Let's begin with the surface our antibody covers: a mostly helical patch on a bacterial HTH arsR-type domain-containing protein, where lysines and arginines stand beside a glutamate and a few hydrophobic side chains.

The target: MGAQLVKDKDSILQRYARVLKVLGNPLRLKIVTALMEKRCRVGKLTDCVNEKLPIISQQIAILRKEGLIEGDRDKNSIKYRIKDRFTKNLIQFVLKELNKENDY

Our starting Fv: VH: QVQLQQSGAELAKPGASVNLSCKASGYTFTSAIMHWVKQRPGQGLEWIGYIRPLFGSTSYNQQFKDKATLTADKSSSTAYMQLSRLTYEDSSVYYCAREWPWINPYYWGMDVWGTGTTVTVSS VL: DVLMTQIPLSLPVSLGDQASISCRSSQNVYDEYFGNYLEWYLQKPGQSPKLLIYKASNRASGVPDRFSGSGSGTDFTLKISRVEAEDLGVYYCFQDLPDPDTFGSGTKLEIK

Here is the predicted structure of the unmutated complex.
């Protein structure tokens, strides 16, 4: 029990470190922050990130494999959203800090 | 505090082009998007398009895609709209409006508007 | 393009009356994650438009509680419980889910 609790805490920290490593790429960070914009989740991601679709799709595949985002099929399209609670909270903090830097 | 200062009235001939400006202050220009909206005298509002100043990427109403060109200058915090090949139908008031696009439980949409620029096309 | 139909186009009222304005979109503007991409704007005479309601039912900052929005998907209503002189002007609904963004035709709220 005690050893399991220590490993569970260390396992959680290893997960957080992995999330931070994945988001340490500028394009992946841009994509995940864009999913917090009302206009970007619903099929406008290329405009929000200003990047070509094949490049964005490659990064989306990485983000999905790592469990940071998920896709929902909605008729003829896929809508992406942040899956992981830690990632969502982290991105919300990043946006708050960006807002502070930008609001003088 | 947040203000959008639009350029002064324009008088132009048919066939000409005009450039309208919208200078932003009181917020970080690259953190939001800028819309442009047309209103003919006594008529309703028509959405022209928006620009994302951070990247210069744009979205247009197809009705205006060959009429309006949206640009932004990050260094001067100014959005621009060029109207080309002017006709009498382009005589209108043109508004710029800011949208804060990030998830925020307290606001959403075009929450700050400029005062408008009147364009008059006459021979 | 999404057609935003407003009814009525003109709404004469007496001060203190309740007013009700309808907006119908030709396509669904509801998203299960962010809700309704439906906003209401008021343009008072001689002024720029101002945001009143976002996400169909949330009042913007500084908007009196006599304004309320309701509806979802394709059918939306703006109500004013007690019309005051400062409420006169043209009301527009606006959607920003399907491309392109579109305004409704407008409803002019005016004194009888």
């Amino acid at each position: 029990m005690g050893a399991q609790l220590v490993k569970d805490k260390d396992s959680i920290l290893q997960r957080y470190a992995r999330v931070l490593k994945v988001l340490g790429n500028p394009l992946r960070l841009k994509i995940v922050t864009a999913l917090m914009e009302k206009r970007c989740r619903v099929g406008k991601l290329t405009d929000c990130v200003n990047e070509k679709l094949p490049i964005i799709s490659q990064q989306i595949a990485i983000l999905r494999k790592e469990g940071l985002i998920e896709g929902d099929r909605d008729k003829n399209s896929i809508k992406y959203r942040i899956k992981d609670r830690f990632t969502k909270n982290l991105i919300q903090f990043v946006l708050k800090e960006l807002n502070k830097e930008n609001d003088y | 505090q947040v203000q959008l200062q639009q350029s002064g009235a324009e008088l132009a001939k048919p066939g000409a082009s005009v450039n309208l400006s919208c200078k932003a202050s009181g917020y970080t220009f690259t953190s939001a998007i800028m819309h442009w909206v047309k209103q003919r005298p006594g008529q309703g509002l028509e959405w022209i398009g928006y620009i994302r100043p951070l990247f210069g990427s744009t979205s247009y109403n197809q009705q205006f895609k060959d009429k309006a060109t949206l640009t932004a200058d990050k260094s001067s915090s100014t959005a621009y709209m060029q109207l080309s090949r002017l006709t009498y139908e382009d005589s209108s008031v043109y508004y710029c409006a800011r949208e804060w696009p990030w998830i925020n439980p307290y606001y959403w949409g075009m929450d700050v508007w400029g005062t408008g620029t009147t364009v008059t096309v006459s021979s | 393009d999404v057609l935003m139909t407003q009814i009525p186009l003109s709404l004469p009222v007496s001060l203190g009356d309740q007013a009700s304005i309808s907006c119908r979109s030709s396509q669904n503007v509801y998203d299960e994650y962010f809700g309704n991409y439906l906003e209401w704007y008021l343009q008072k005479p001689g002024q720029s438009p101002k945001l009143l309601i976002y996400k169909a039912s949330n009042r913007a900052s500084g908007v009196p509680d006599r304004f309320s929005g309701s509806g979802s998907g394709t059918d939306f209503t703006l109500k004013i419980s007690r019309v005051e002189a400062e409420d006169l002007g043209v009301y527009y609904c606006f959607q920003d889910l399907p491309d392109p963004d579109t305004f409704g035709s407008g409803t002019k709220l005016e004194i009888k």

Every structure here is predicted, and every change in binding is computed rather than measured. Binder residues carry H: or L: for the heavy or light chain, numbered sequentially along each; unprefixed residues are the target's. We compare each mutant with the reference, the best design so far.

## Mutant 1

We start with H:I33L, H:N104D and L:F34Y. H:Ile33 grazes Arg39, H:Asn104 has no regular partner, and L:Phe34 lies against Glu37, Lys38 and Arg41. Predicted binding is up, and this becomes our reference. H:Asp104 makes a salt bridge with Lys88 and a hydrogen bond with Gln92, while L:Tyr34 keeps only Arg41. The new polar contacts may explain the gain, though no mutation is isolated.

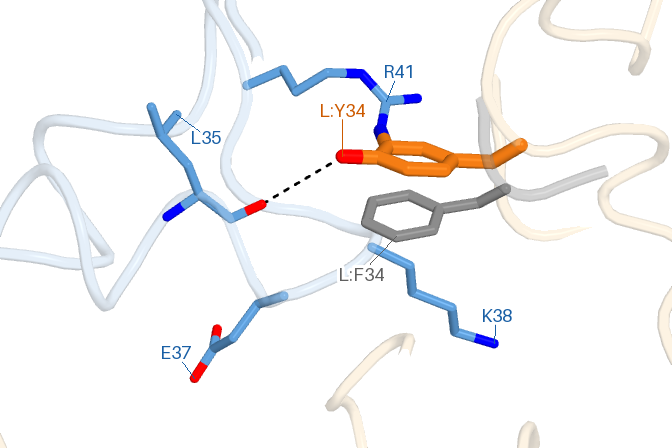
L:F34Y, with the old side chain gray, the new one orange, and target residues including Glu37, Lys38 and Arg41 blue. The close-ups each come from a single predicted structure, whose polar contacts are dashed; the text counts only contacts that most of the models share.

## Mutant 2

Next come H:D104K, L:D31L, L:Y33D and L:D96E. H:Asp104 pairs with Lys88, L:Asp31 with Arg41 and Lys79, and L:Asp96 with Lys38 and Arg39; L:Tyr33 rests on Arg81. Modelled affinity falls. The binder shifts, and although L:Asp33 bridges to Lys79 and Arg81, the bridges lost at the other mutated positions probably outweigh that.

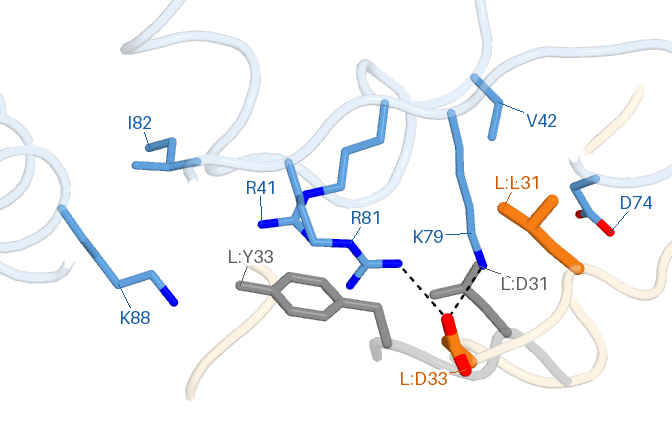
L:Y33D and L:D31L near Arg41, Lys79 and Arg81.

## Mutant 3

Consider H:S31G with H:E99M. The serine hydrogen-bonds to Asn99; the glutamate touches Lys38 and pairs with Arg39. If tested, this mutant is expected to trail the reference. Both replacements merely brush those partners, and H:Phe55 loses its packing. Methionine cannot offset arginine's charge, which may contribute.

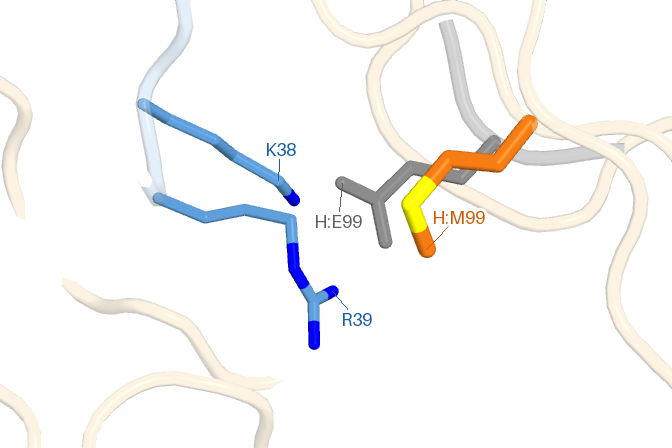
H:E99M beside Lys38 and Arg39.

## Mutant 4

Now take L:D31Y, L:Y34V and L:D99S. L:Asp31 bridges to Arg41 and Lys79, L:Tyr34 leans on Arg41, and L:Asp99 pairs with Lys44. Computed binding is sharply down. The binder cannot be placed reliably, so we can only suspect the loss of acids facing a basic surface.

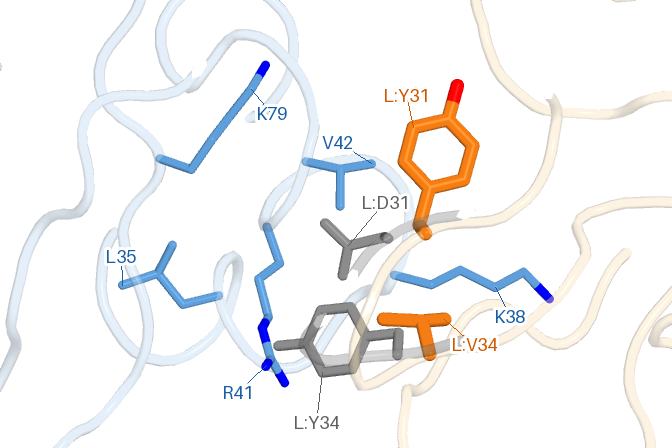
L:D31Y and L:Y34V near Lys38, Arg41 and Lys79.

## Mutant 5

H:T28S and H:W100S alter two residues touching Asn99; the threonine also bonds to its backbone and meets Asn102. With this pair, predicted affinity falls. H:Ser28 keeps only Asn102, H:Ser100 disengages, and H:Pro101 and H:Ile103 lose their backbone bonds to Lys38 and Met36. Perhaps the bulky tryptophan supports that CDR-H3 loop.

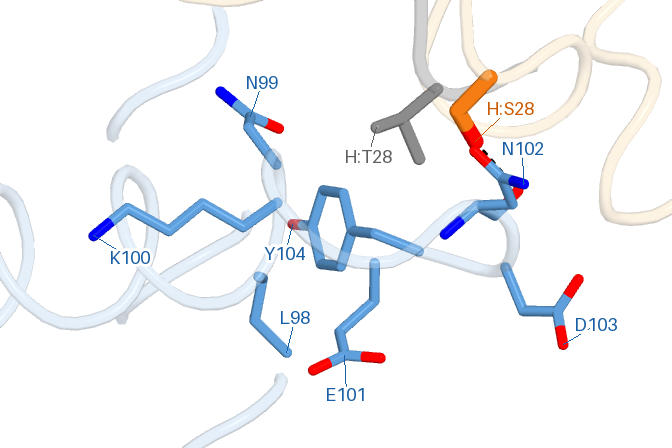
H:T28S near Asn99 and Asn102.

## Mutant 6

Here we have H:F55L, H:P101E and L:D101G. H:Phe55 covers Cys48, Val49 and Asn50, H:Pro101 sits against Glu37 and bonds to Lys38's backbone, and L:Asp101 pairs with Arg39. In a test, we would expect this far behind the reference. No dependable complex emerges. An acid beside Glu37, a missing ring or a lost salt bridge could each be responsible.

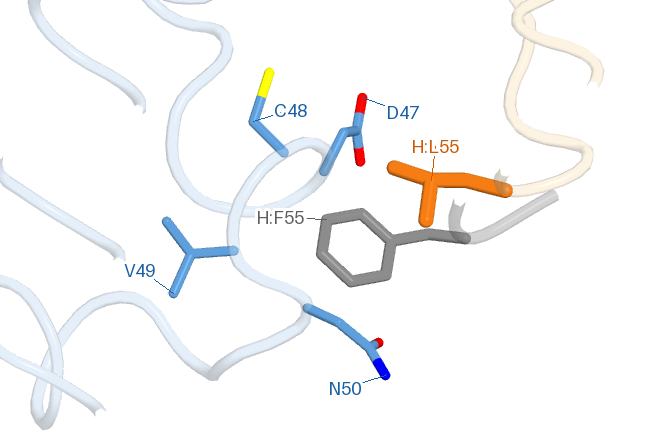
H:F55L beside Cys48, Val49 and Asn50.

## Mutant 7

What about H:T30D, H:Y50W and H:P101K? H:Thr30 has no lasting contact, H:Tyr50 lies on Arg39, and H:Pro101 meets Glu37 and Lys38. Predicted binding is down. H:Trp50 keeps Arg39 and H:Lys101 adds a bridge to Glu37, but L:Tyr37 loses its bond to Lys38's backbone. Proline's rigidity may be worth more than the new charge pair.

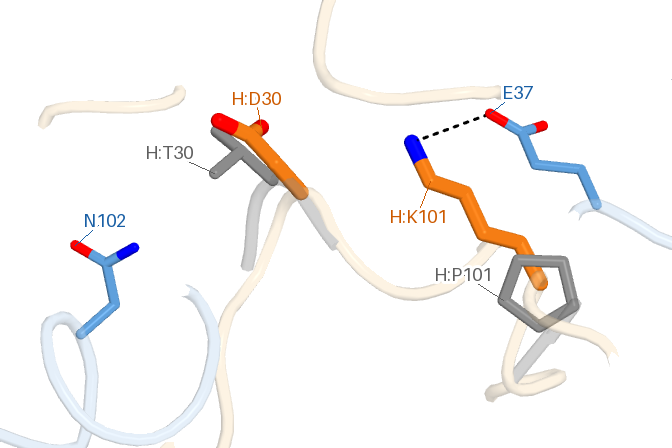
H:P101K and H:T30D with Glu37 and Asn102.

## Mutant 8

This one combines H:T28S, H:A32G, H:W100I and H:D104N. The threonine and tryptophan contact Asn99, the alanine has no partner, and the aspartate holds Lys88 and Gln92. Computed affinity falls. H:Ser28 still touches Asn99, but H:Ile100 and H:Asn104 let go of the target, a plausible source of the loss.

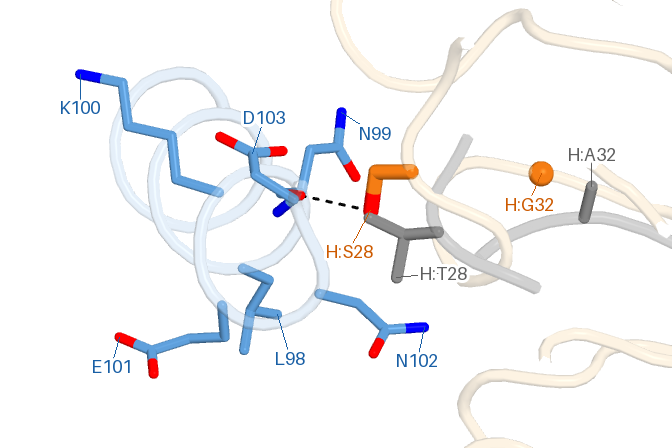
H:T28S and H:A32G near Leu98, Asn99 and Asn102.

## Mutant 9

We turn to H:E99D, L:Y34W, L:Y37R and L:D99S. H:Glu99 and L:Tyr37 flank Lys38, the former also pairing with Arg39; L:Tyr34 meets Arg41, and L:Asp99 meets Lys44. If tested, this is predicted to finish far behind the reference. Its placement is uncertain, but an arginine beside Lys38 could well be repelled.

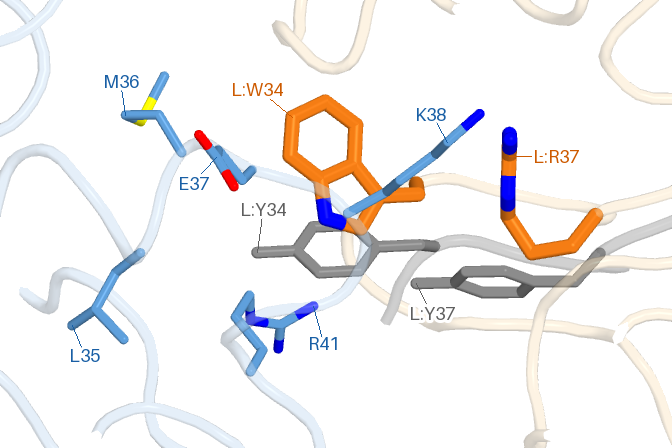
L:Y34W and L:Y37R near Glu37, Lys38 and Arg41.

## Mutant 10

Now H:T28S and H:A32G appear alone. H:Thr28 touches Asn99 and Asn102, while H:Ala32 has no stable contact. Modelled binding is up, and we carry both forward. H:Ser28 retains only its packing against Asn99 and H:Gly32 adds nothing, so contacts don't explain the gain. We can, however, trace mutant 8's deficit to H:W100I, H:D104N or both.

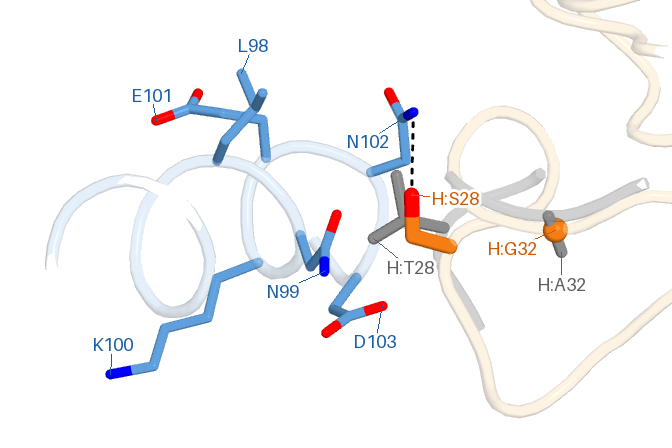
H:T28S and H:A32G beside the target stretch from Leu98 to Asp103.

## Mutant 11

Take H:P101K, H:W102V, H:I103R and L:D101R. These heavy-chain residues cover Met36 through Lys38, plus Leu95, and L:Asp101 pairs with Arg39. Predicted affinity falls steeply, leaving no trustworthy structure. Adding positive charge against a basic patch while removing hydrophobic bulk is a likely cause.

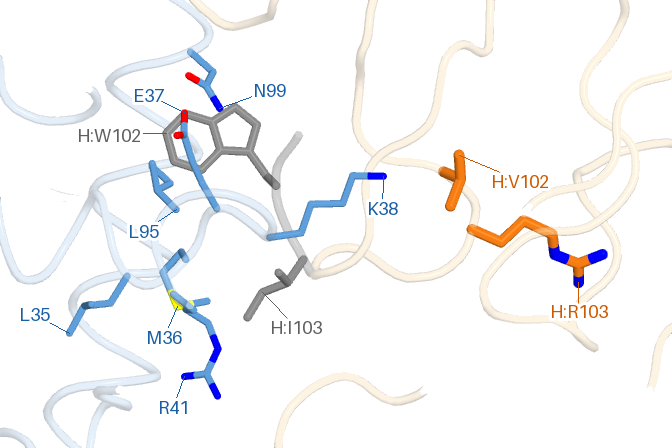
H:W102V and H:I103R, overlaid on the reference pose, near Met36, Glu37, Lys38 and Leu95.

## Mutant 12

Next are H:R52H, L:Y34R, L:D96K and L:D101I. H:Arg52 bridges to Glu37, L:Tyr34 touches Arg41, and both aspartates pair with Arg39, L:Asp96 also with Lys38. Computed binding is far down, and the binder finds no convincing position. Presumably, lost salt bridges and new repulsion compound each other.

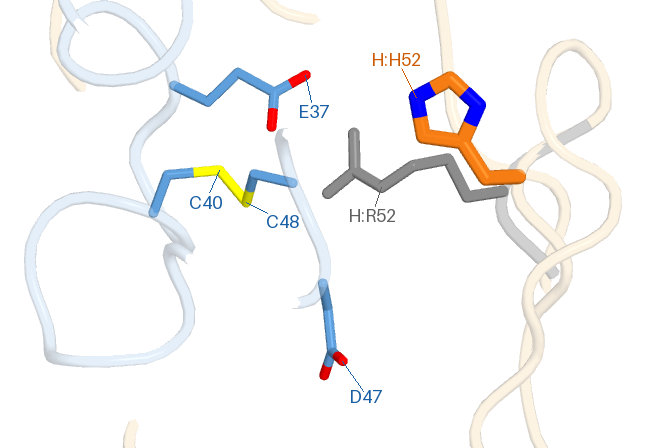
H:R52H, overlaid on the reference pose, near Glu37 and Cys48.

## Mutant 13

Consider H:Y106D, L:Y33E, L:D96G and L:D99E. H:Tyr106 has no regular partner, L:Tyr33 rests on Arg41 and Arg81, L:Asp96 pairs with Lys38 and Arg39, and L:Asp99 with Lys44. If tested, this is expected to come out ahead, and it becomes the reference.

L:Glu33 now bridges to Arg41, Lys79 and Arg81. Arg39 gains a bridge from L:Glu99 and a hydrogen bond from L:Gly96's backbone, while H:Phe55 moves onto Lys30 and Thr33. A flexible acid among basic residues plausibly helps, although mutant 2 shows that an acid at light-chain position 33 guarantees nothing.

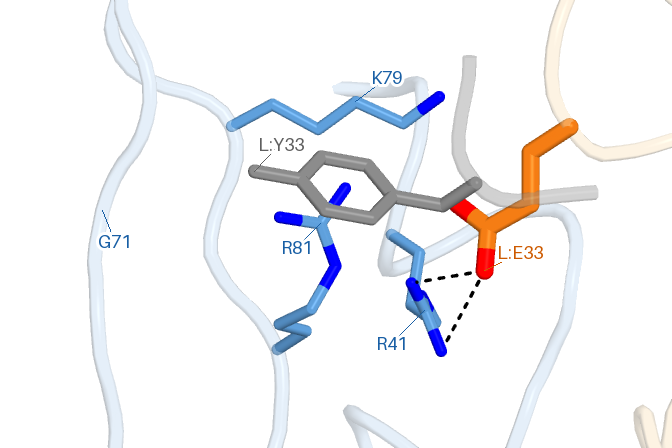
L:Y33E among Arg41, Lys79 and Arg81.

## Mutant 14

Here come H:S28K, H:F55P, H:P101H and L:E33K. H:Ser28 touches Asn99; H:Phe55 covers Lys30, Thr33, Ala34 and Val49; H:Pro101 meets Glu37 and Lys38; L:Glu33 holds its basic cluster. Predicted binding is heavily down. In a shifted complex, H:Lys28 reaches Tyr104, H:Pro55 meets Asp47 and Asn50, H:His101 bonds to Glu37, and L:Lys33 pairs with Glu70. These apparently cannot replace the ring's packing and the glutamate's bridges.

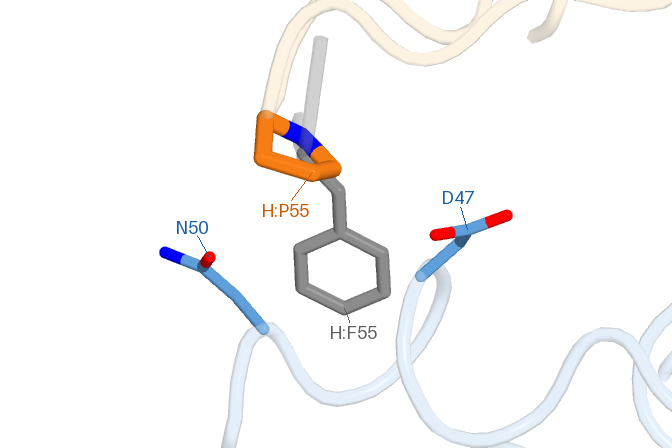
H:F55P near Asp47 and Asn50, with the reference binder overlaid on the new pose.

## Mutant 15

Now try H:S28T, H:F55Y, L:E33F and L:D101E. The serine meets Asn99, the phenylalanine lies around Ala34, the glutamate faces Arg41, Lys79 and Arg81, and the aspartate holds Arg39. Modelled affinity falls a long way. Without a reliable complex, losing L:Glu33's charge is just one candidate explanation.

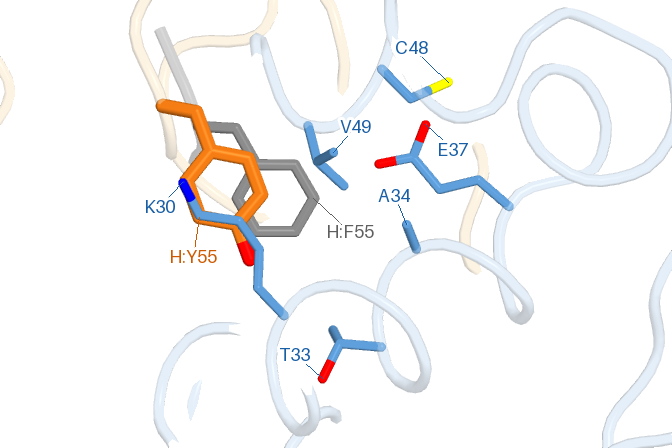
H:F55Y, overlaid on the reference pose, near Lys30, Thr33, Ala34 and Val49.

## Mutant 16

We move to H:G26Q, H:L33K and L:Y34F. The glycine has no partner, the leucine skims Glu37 and Arg39, and the tyrosine lies against Lys38, Arg41 and Val42, hydrogen-bonding to Arg41. In a test, we expect this behind the reference. L:Phe34 keeps the packing but loses the bond. H:Lys33 pairs with Glu37 yet approaches Arg39, which loses its bridge to H:Glu99, so repulsion may outweigh attraction.

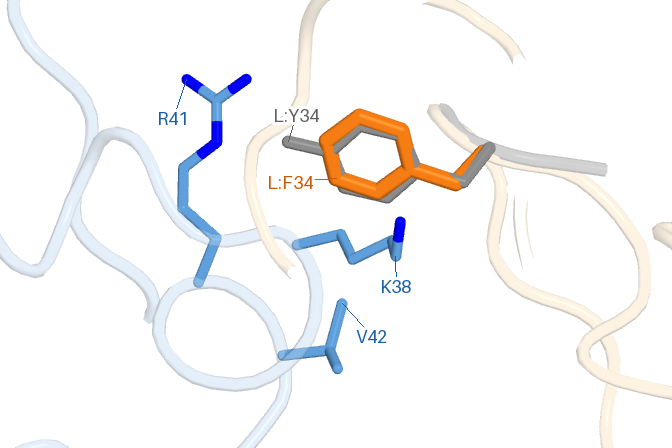
L:Y34F beside Lys38, Arg41 and Val42.

## Mutant 17

Take H:L54I, H:I103V, H:D104Y and L:Y34F. H:Leu54 touches Leu98, H:Ile103 covers Met36 and Lys38, H:Asp104 now just grazes Gln92, and L:Tyr34 bonds to Arg41. Computed binding is down. The binder shifts, and H:Tyr104 settles on Met36, Gln92 and Leu95. But H:Ile54 leaves Leu98, H:Val103 leaves Lys38, and L:Phe34 only rests on Arg41, which together probably cost more.

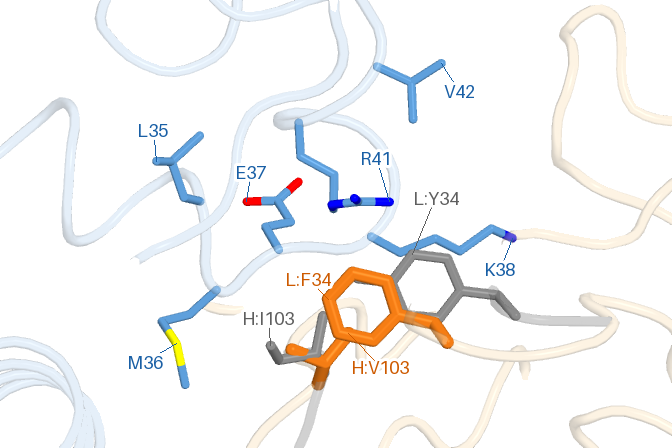
H:I103V and L:Y34F near Met36, Lys38 and Arg41.

## What the target wants

Our best design is mutant 13, which includes the mutations of mutants 1 and 10 and is predicted to bind far better than the start.

Its sequence: VH: QVQLQQSGAELAKPGASVNLSCKASGYSFTSGLMHWVKQRPGQGLEWIGYIRPLFGSTSYNQQFKDKATLTADKSSSTAYMQLSRLTYEDSSVYYCAREWPWIDPDYWGMDVWGTGTTVTVSS VL: DVLMTQIPLSLPVSLGDQASISCRSSQNVYDEEYGNYLEWYLQKPGQSPKLLIYKASNRASGVPDRFSGSGSGTDFTLKISRVEAEDLGVYYCFQGLPEPDTFGSGTKLEIK

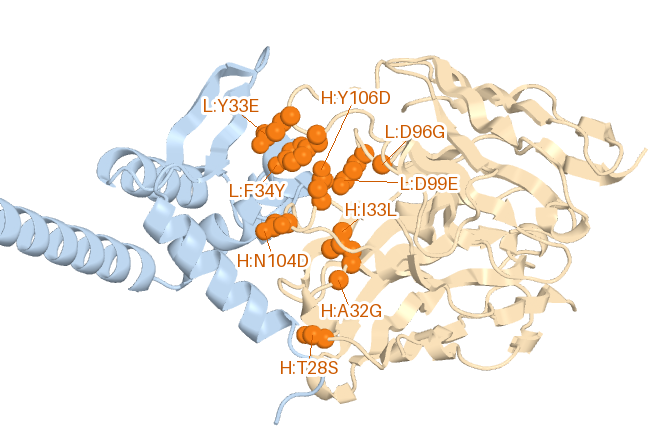
The whole final complex, target pale blue and binder pale orange, with side chains that differ from the start as orange spheres.

So what do the predictions favor? First, acids facing the basic surface: H:Glu99, L:Glu99 and L:Asp101 around Arg39, L:Asp31 at Lys79, and L:Glu33 among Arg41, Lys79 and Arg81. Second, they favor keeping H:Trp100, H:Pro101, H:Trp102 and H:Ile103, a stretch that combines hydrophobic packing with backbone hydrogen bonds to Met36 and Lys38. Around it, they favor a positive H:Arg52 at Glu37, hydrophobic H:Leu54 and H:Phe55 against the helices, L:Tyr34 with its hydroxyl available to Arg41, and the small pair H:Ser28 and H:Gly32.

They argue against adding positive charge near Lys38, Arg39 or Arg41, trimming the central hydrophobic residues, or trading established contacts for a fresh salt bridge. Not every acid is needed, since L:Asp96 gives way to glycine. And because these mutations come in groups, each single-position preference remains an inference.